On the target's surface, one glutamate stands out. It sits in a loop just past two aspartates, and the starting antibody reaches it from both chains, with arginines, small polar groups and a leucine. The target is a STAS/SEC14 domain-containing protein from Betaproteobacteria, and the binder is an antibody Fv, a heavy and a light variable domain. Every structure here is a computer model, and the effect of each change is inferred from the modelled interface, not measured at the bench.

Target sequence: MSYTMLWEPKGVYKHFAGFLSFQEYARSQEEVLGDSRVDDIRYVINDLLDIEGYAVAPEQAEYAAAFNRASALSNPRIRIAYVTNDKRLALLVKVVGALSAYELRVFPSLAEARSWACEGSSA

Starting antibody, heavy and light: VH: QVQLQQPGAELVKPGASVKLSCKASGYTSTRDSAHWVKQRPGRGLEWIGRIIPRSGVIAYNEKFKSKATLQVDKPSSTAYMQLSSLTSEDSAVYYCARLIIIDDKPFFYWGQGTTLTVSS VL: QAVVTQESALTTSPGETVTLTCRSSTGDVENLFYANWVQEKPDHLFTGLIGGTSNRVPGVPARFSGSLIGDKAALTITGGQTEDEAIYFCALPFNTVRVFGGGTKLTVL

This is the structural model for those sequences.
């Protein structure tokens, strides 16, 4: 398993490490959607600073976005942050965001991601 | 220049433990991981595991989960691998390799290896 | 457990181009985008050559290149030299682990 998941009072923190396959990323989406706490969260943080590589391609963007659209039917108010300095991955996140019901943003640090994701919540 | 320093040789007795070290220098990237590889004659290369200094997160090859323990000391840029309950099957050359992300590209740099001999 | 397959041995001559290949037993191609190639010379001298399938490690001679050919990662040595005689290992990532191929012994005659 290339990730761990920490449920926080208003969000989910995912930490990815090693080689990130699309299958593993999709599993992380399924885990959130399948948990009863999904209706209570306002953010998801994908910490990608420790990955050593990834196999996520543009043709998979629609599948990832479909999960976001399905999730939005029951909880429409989730901000999704990605923490990475990888330029290609940042571009892929923009593609997924354009197809998704949620706002997706990329940040170079965890602190910046948390500032946006948590303070932007309708607290 | 990236440099990885490993001791050249260790001689230990069966049943003991040993702690192998790998000191890295010559780069400033904060995106790295320390990997360990076992080589025996005729057995090829076996990946043992990896530790990520930023988070302390470790992954092991299942084969080595009960044999190896990985640690890192961030201030000294030194990675460690402890091997426990040593047997003759543990006699091998052990390499550290650092995967360093430079301009979003994952490059491996290798130490010269430590020859571990387990002998009574 | 996944197996990474490489040619066991290849022979070339100085000035010739040779291609070494690396394939996953699972048939998955996504991990082939993150192949690493490493050279082993006598006295256990390991040198990283290629990371991320196609990116040359800084300082590695330009005659070494990496690519993806069909369902295989490939290391190409363009205009091989006598000092390129070595064993070449490929490593592929599988989620949290890495698997090395058996290595290709390259002989330069």
């Amino acid at each position: 398993m290339s990730y761990t998941m920490l449920w926080e009072p208003k969000g989910v923190y995912k930490h990815f490490a090693g080689f990130l396959s699309f299958q593993e990323y999709a599993r992380s989406q399924e885990e959130v959607l399948g948990d009863s706490r999904v209706d209570d969260i306002r953010y998801v943080i994908n910490d990608l600073l420790d990955i050593e590589g990834y196999a996520v391609a543009p043709e998979q963007a629609e599948y990832a976005a479909a999960f976001n659209r399905a999730s939005a039917l029951s909880n429409p108010r989730i901000r999704i942050a990605y923490v990475t300095n990888d330029k290609r991955l940042a571009l892929l996140v923009k593609v997924v965001g354009a197809l998704s019901a949620y706002e997706l943003r990329v940040f170079p640090s965890l602190a910046e991601a948390r500032s946006w994701a948590c303070e932007g919540s309708s607290a | 220049q990236v440099q990885l320093q490993q001791p050249g040789a260790e001689l230990v007795k069966p049943g003991a433990s040993v702690k192998l070290s790998c000191k890295a220098s010559g780069y400033t990237s904060t995106r790295d991981s320390a990997h360990w590889v076992k080589q025996r004659p005729g057995r090829g290369l076996e990946w043992i595991g990896r530790i990520i200094p930023r988070s302390g997160v470790i992954a092991y090859n299942e084969k080595f989960k009960s044999k190896a323990t990985l640690q890192v000391d961030k201030p000294s840029s030194t990675a460690y691998m402890q091997l426990s309950s040593l047997t003759s099957e543990d006699s091998a050359v052990y390499y550290c390799a650092r995967l360093i992300i430079i301009d979003d590209k994952p490059f491996f740099y290798w130490g010269q290896g430590t020859t571990l001999t387990v002998s009574s | 457990q996944a197996v990474v397959t490489q040619e066991s041995a290849l022979t070339t001559s100085p000035g010739e181009t040779v291609t070494l290949t690396c394939r996953s037993s699972t048939g998955d191609v996504e991990n082939l985008f993150y192949a690493n190639w490493v050279q082993e010379k006598p006295d256990h001298l390991f040198t990283g050559l290629i990371g991320g399938t196609s990116n040359r490690v800084p300082g590695v001679p330009a005659r070494f290149s990496g690519s993806l050919i069909g369902d295989k990662a490939a290391l190409t040595i363009t205009g091989g030299q006598t000092e390129d005689e070595a064993i070449y290992f490929c490593a592929l990532p599988f989620n949290t682990v890495r698997v090395f191929g058996g290595g290709t012994k390259l002989t330069v005659l």

Residues are numbered sequentially along each chain as shown, not by an antibody scheme. The glutamate is E52. In the starting model, heavy R50 and light R98 form salt bridges with it, heavy S33 and H35 hydrogen-bond to it, and heavy L99 lies against it. Nearby, heavy R54 pairs with the target's D47 and D50. The light chain covers a less charged patch around the target's F19, G53, Y54 and A55. Each trial below is compared with the parent sequence, meaning the best design so far.

Trial 1 is light N31Y, in the first light-chain loop (CDR-L1). N31 rests against the target's F19. The N31Y variant is predicted to bind the target about as well as the parent sequence, which stays unchanged. Y31 still rests against F19. The larger aromatic ring could in principle add contact with a phenylalanine, but the model shows no new partner, which fits the flat result.

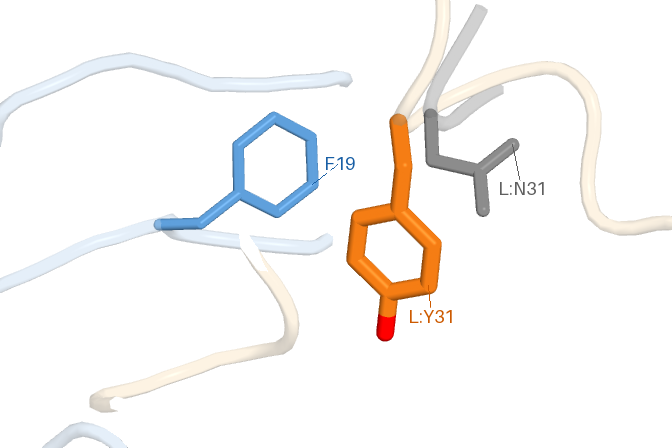
Light N31Y, with the old side chain in gray, the new one in orange and the target's F19 in blue. Here and below, any dashes link polar atoms that lie close in one sampled model; the description keeps to bonds found in a majority of the models.

Trial 2 is heavy R54H, in CDR-H2. R54 makes salt bridges with D47 and D50 and also lies against L49. Swapped into the parent sequence, the R54H change is predicted to impair binding to the target, so R54 stays. H54 keeps only marginal contact with L49 and D50, and both salt bridges are gone. Heavy V57 also loses its contact with H15, while light E30 gains a hydrogen bond to Q60. The likely reason is charge: histidine is shorter than arginine and mostly neutral at ordinary pH, so it answers two aspartates poorly.

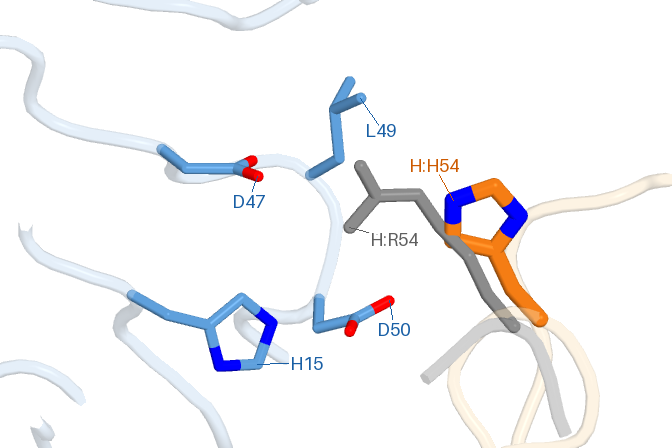
Heavy R54H beside the target's H15, D47, L49 and D50.

Trial 3 is heavy D104N, in CDR-H3. D104 lies against the target's D86, an awkward pairing of two negative charges. Here is the call for D104N: predicted binding is flat, and D104 remains in the parent sequence. N104 gives up the contact with D86 and hydrogen-bonds to the backbone of N85 instead. Removing a like-charge clash ought to help, but any benefit is perhaps offset by the lost contact.

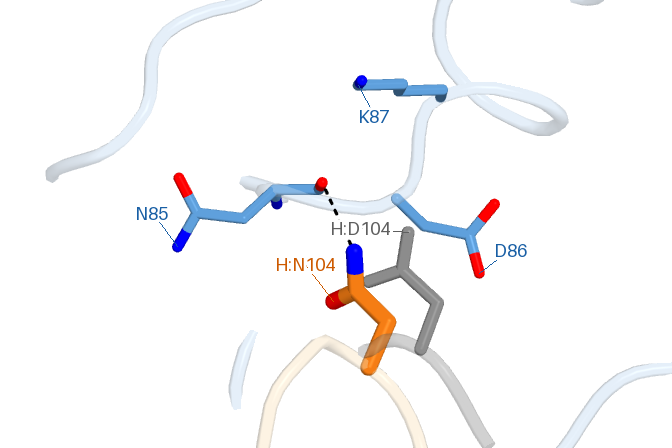
Heavy D104N beside the target's N85, D86 and K87.

Trial 4 is light N95G, in CDR-L3. N95 does two things: its backbone hydrogen-bonds to the backbone of F19, and its side chain lies against E24. In the model, the sequence containing N95G binds the target with unchanged tightness, and the parent sequence keeps N95. G95 retains the backbone bond and loses the contact with E24. The side chain therefore seems to contribute little here, since glycine has none to offer.

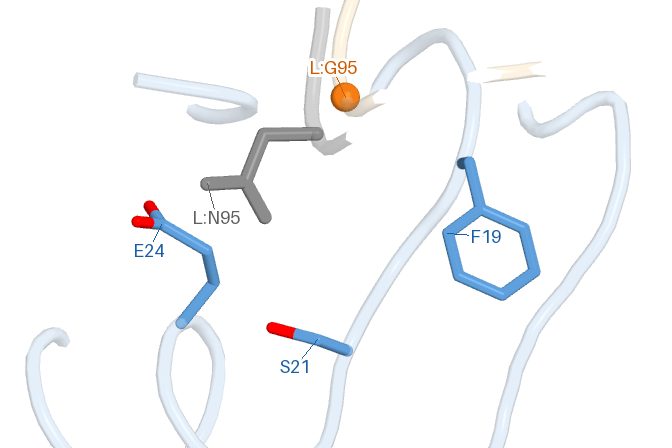
Light N95G beside the target's F19, S21 and E24.

Trial 5 returns to heavy position 104 with D104Y. As before, the residue being replaced is an aspartate lying against D86. Here's my read on D104Y: probably no real difference in predicted affinity, so D104 stays once more. Y104 hydrogen-bonds to the backbone of N85 and lies against both N85 and D86. An acid, an amide and an aromatic ring all come out level here, which suggests a tolerant edge of the interface.

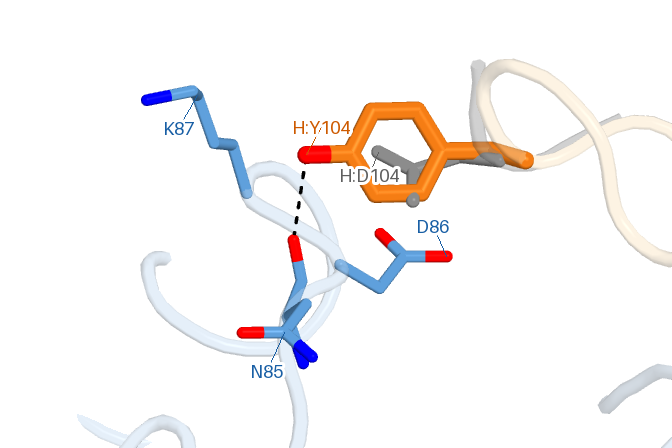
Heavy D104Y beside the target's N85, D86 and K87.

Trial 6 is light T96D, in CDR-L3. T96 touches S2, near the start of the target chain. The T96D variant is predicted to bind the target more avidly than the parent sequence, so D96 is carried forward. D96 reaches both M1 and S2, while light N31 loses its contact with F19. The added contact with M1 may help, and so may the new negative charge, but the model shows no charged partner for it, so the gain is only partly explained.

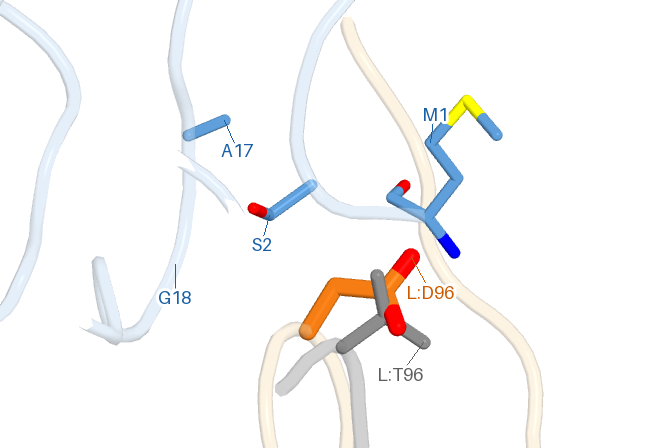
Light T96D beside the target's M1, S2, A17 and G18.

Trial 7 tests the same position again with light D96Y. The parent sequence now has D96 against M1 and S2. Swapped into it, the D96Y change is predicted to impair binding to the target severely, and D96 is kept. Y96 only grazes M1 and S2. Light N31 regains F19, but heavy S33 loses its hydrogen bond to E52 and light N95 loses its contact with E24. Size is the likely problem: a bulky ring seems poorly accommodated where threonine and aspartate both fit.

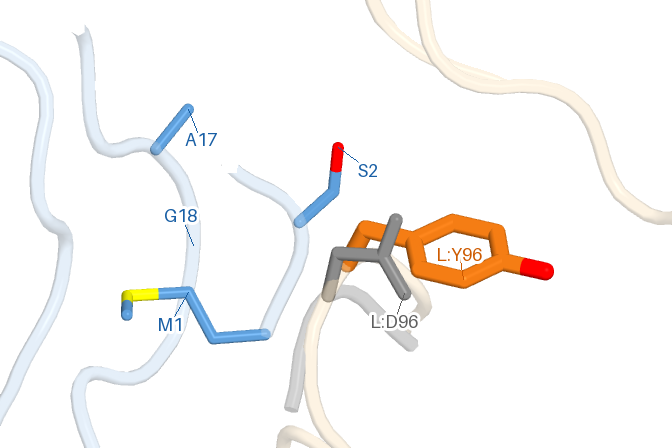
Light D96Y beside the target's M1, S2, A17 and G18.

Trial 8 is light F33Q, in CDR-L1. F33 has no steady contact with the target. Here is the call for F33Q: predicted binding is up, and Q33 joins D96 in the parent sequence. Q33 has no steady contact either, and heavy S33 loses its hydrogen bond to E52. The contacts do not explain this gain. Glutamine is more polar than phenylalanine, which may suit a side chain without a greasy partner, but that is a guess.

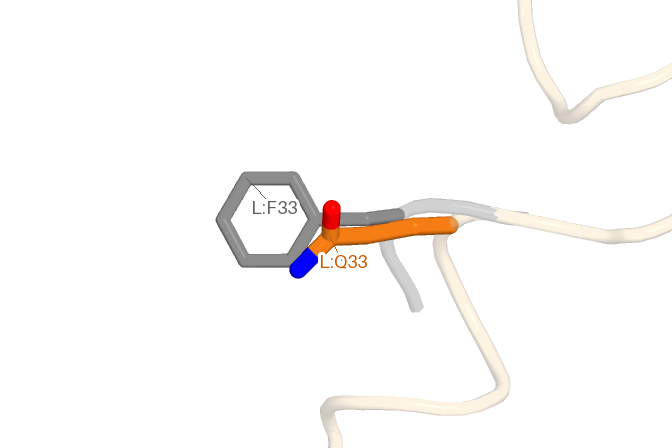
Light F33Q, with no target residue close enough to be drawn.

Trial 9 is its neighbour, light Y34Q. Y34 lies against F19, E52, G53 and Y54, and its side chain hydrogen-bonds to the backbone of Y54. The sequence containing Y34Q is predicted to bind the target more tightly, so Q34 is carried forward as well. Q34 keeps the bond to the Y54 backbone and the contacts with F19 and G53, but gives up those with E52 and the Y54 side of the patch. Elsewhere, heavy S33 and H35 hydrogen-bond to E52, and heavy D104 bonds to the backbone of K87. A plausible reading is that the smaller, polar glutamine keeps the key bond while the heavy chain engages E52 better.

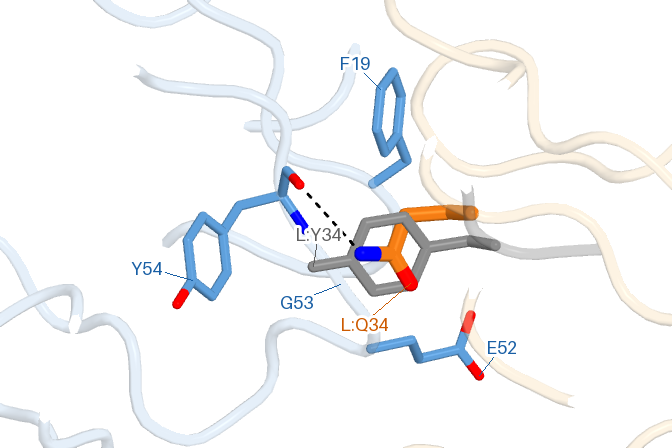
Light Y34Q beside the target's F19, E52, G53 and Y54.

Trial 10 is heavy P106L, in CDR-H3. P106 has only a marginal contact with E52. Here's my read on P106L: probably a loss in predicted affinity, and P106 stays. L106 touches E52 just as lightly. The changes lie elsewhere: light Q33 leaves A55 and light Q34 loses its bond to the Y54 backbone, while light E30 gains one to Q60. Those losses fit the outcome, though the model does not show how the mutation causes them.

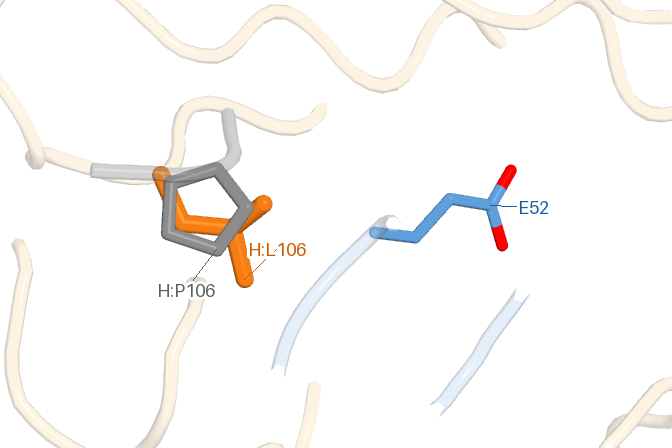
Heavy P106L beside the target's E52.

Trial 11 is heavy S55H, in CDR-H2. S55 hydrogen-bonds to D50. The S55H variant is predicted to bind the target far less avidly than the parent sequence, which keeps S55. H55 lies against H15 and no longer bonds to D50. Heavy V57 loses H15, light E30 loses its bond to the F22 backbone, and light N31 loses F19. Histidine is much larger than serine, so crowding is a reasonable inference.

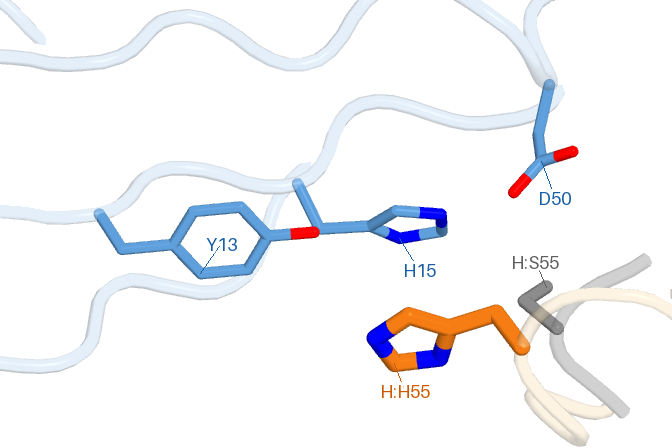
Heavy S55H beside the target's Y13, H15 and D50.

Trial 12 is heavy R50S, also in CDR-H2. In the current parent sequence R50 only brushes A17, G18 and E52, without the salt bridge seen at the start. Swapped into the parent sequence, the R50S change is predicted to impair binding to the target, so R50 remains. S50 has no steady contact, heavy R54 loses its packing against D50, and heavy V57 loses H15. A positive charge near E52 is probably useful even when no firm salt bridge is modelled.

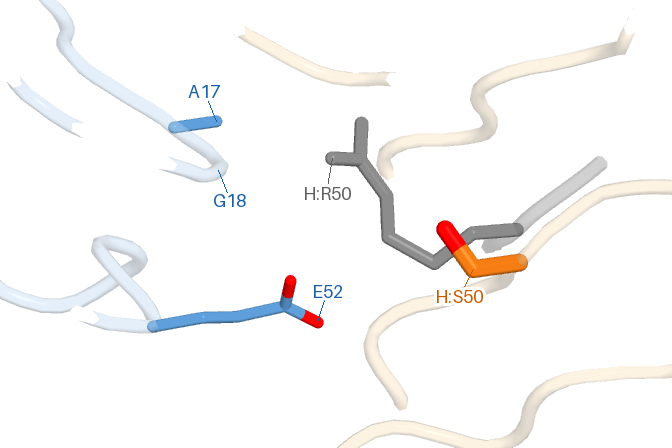
Heavy R50S beside the target's A17, G18 and E52.

Trial 13 is heavy S55G, at the position whose serine bonds to D50. Here is the call for S55G: predicted binding is down, and S55 stays. G55 has no steady contact, and heavy V57 again loses H15. Heavy R50 forms a salt bridge with E52 and light E30 bonds to Q60, yet these gains do not rescue the design. Losing the serine's hydrogen bond is the simplest explanation.

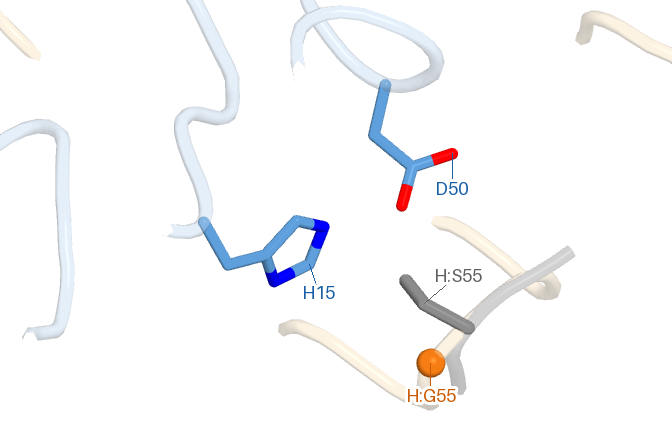
Heavy S55G beside the target's H15 and D50.

Trial 14 is light N95R. N95 still has its backbone bond to F19 and its contact with E24. In the model, the sequence containing N95R binds the target with unchanged tightness, and N95 stays. R95 keeps both interactions and adds a salt bridge with E24, but it also sits near the target's R27, a like charge. Heavy R50 pairs with E52 and light D96 touches M1. Attraction to E24 and repulsion from R27 may roughly cancel.

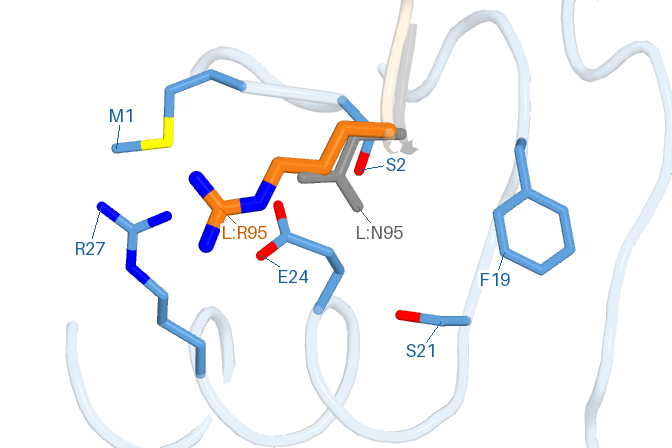
Light N95R beside the target's M1, S2, F19, S21, E24 and R27.

The best design is therefore the starting antibody with three light-chain mutations, T96D, F33Q and Y34Q. Together they are predicted to improve binding by a large margin over the start.

Final antibody, heavy and light: VH: QVQLQQPGAELVKPGASVKLSCKASGYTSTRDSAHWVKQRPGRGLEWIGRIIPRSGVIAYNEKFKSKATLQVDKPSSTAYMQLSSLTSEDSAVYYCARLIIIDDKPFFYWGQGTTLTVSS VL: QAVVTQESALTTSPGETVTLTCRSSTGDVENLQQANWVQEKPDHLFTGLIGGTSNRVPGVPARFSGSLIGDKAALTITGGQTEDEAIYFCALPFNDVRVFGGGTKLTVL

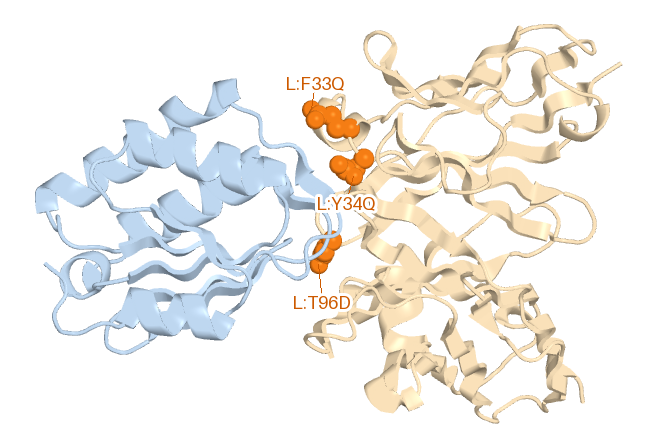
The whole final complex, with the target in pale blue, the binder in pale orange and the side chains that differ from the start as orange spheres.

What this target seems to want, as far as the predictions go, is positive charge and small polar groups from the heavy chain, set against its acidic loop. They favor arginine at heavy 54, facing D47 and D50, and arginine at heavy 50, near E52. Heavy 55 is best as serine, small enough to fit and able to bond to D50: glycine loses the bond, and histidine fares worse still. Heavy 106 favors proline over leucine, for reasons the contacts leave open.

On the light chain, the predictions favor glutamine over tyrosine at 34, where it still bonds to the Y54 backbone, and glutamine over phenylalanine at 33, with no clear contact to account for it. At light 96 they favor aspartate over threonine and disfavor tyrosine strongly. Heavy 104 and light 31 and 95 tolerate the changes tried, so they look like poor places to seek large gains. The things to avoid are losing positive charge opposite the acidic loop and forcing bulky rings into heavy 55 or light 96.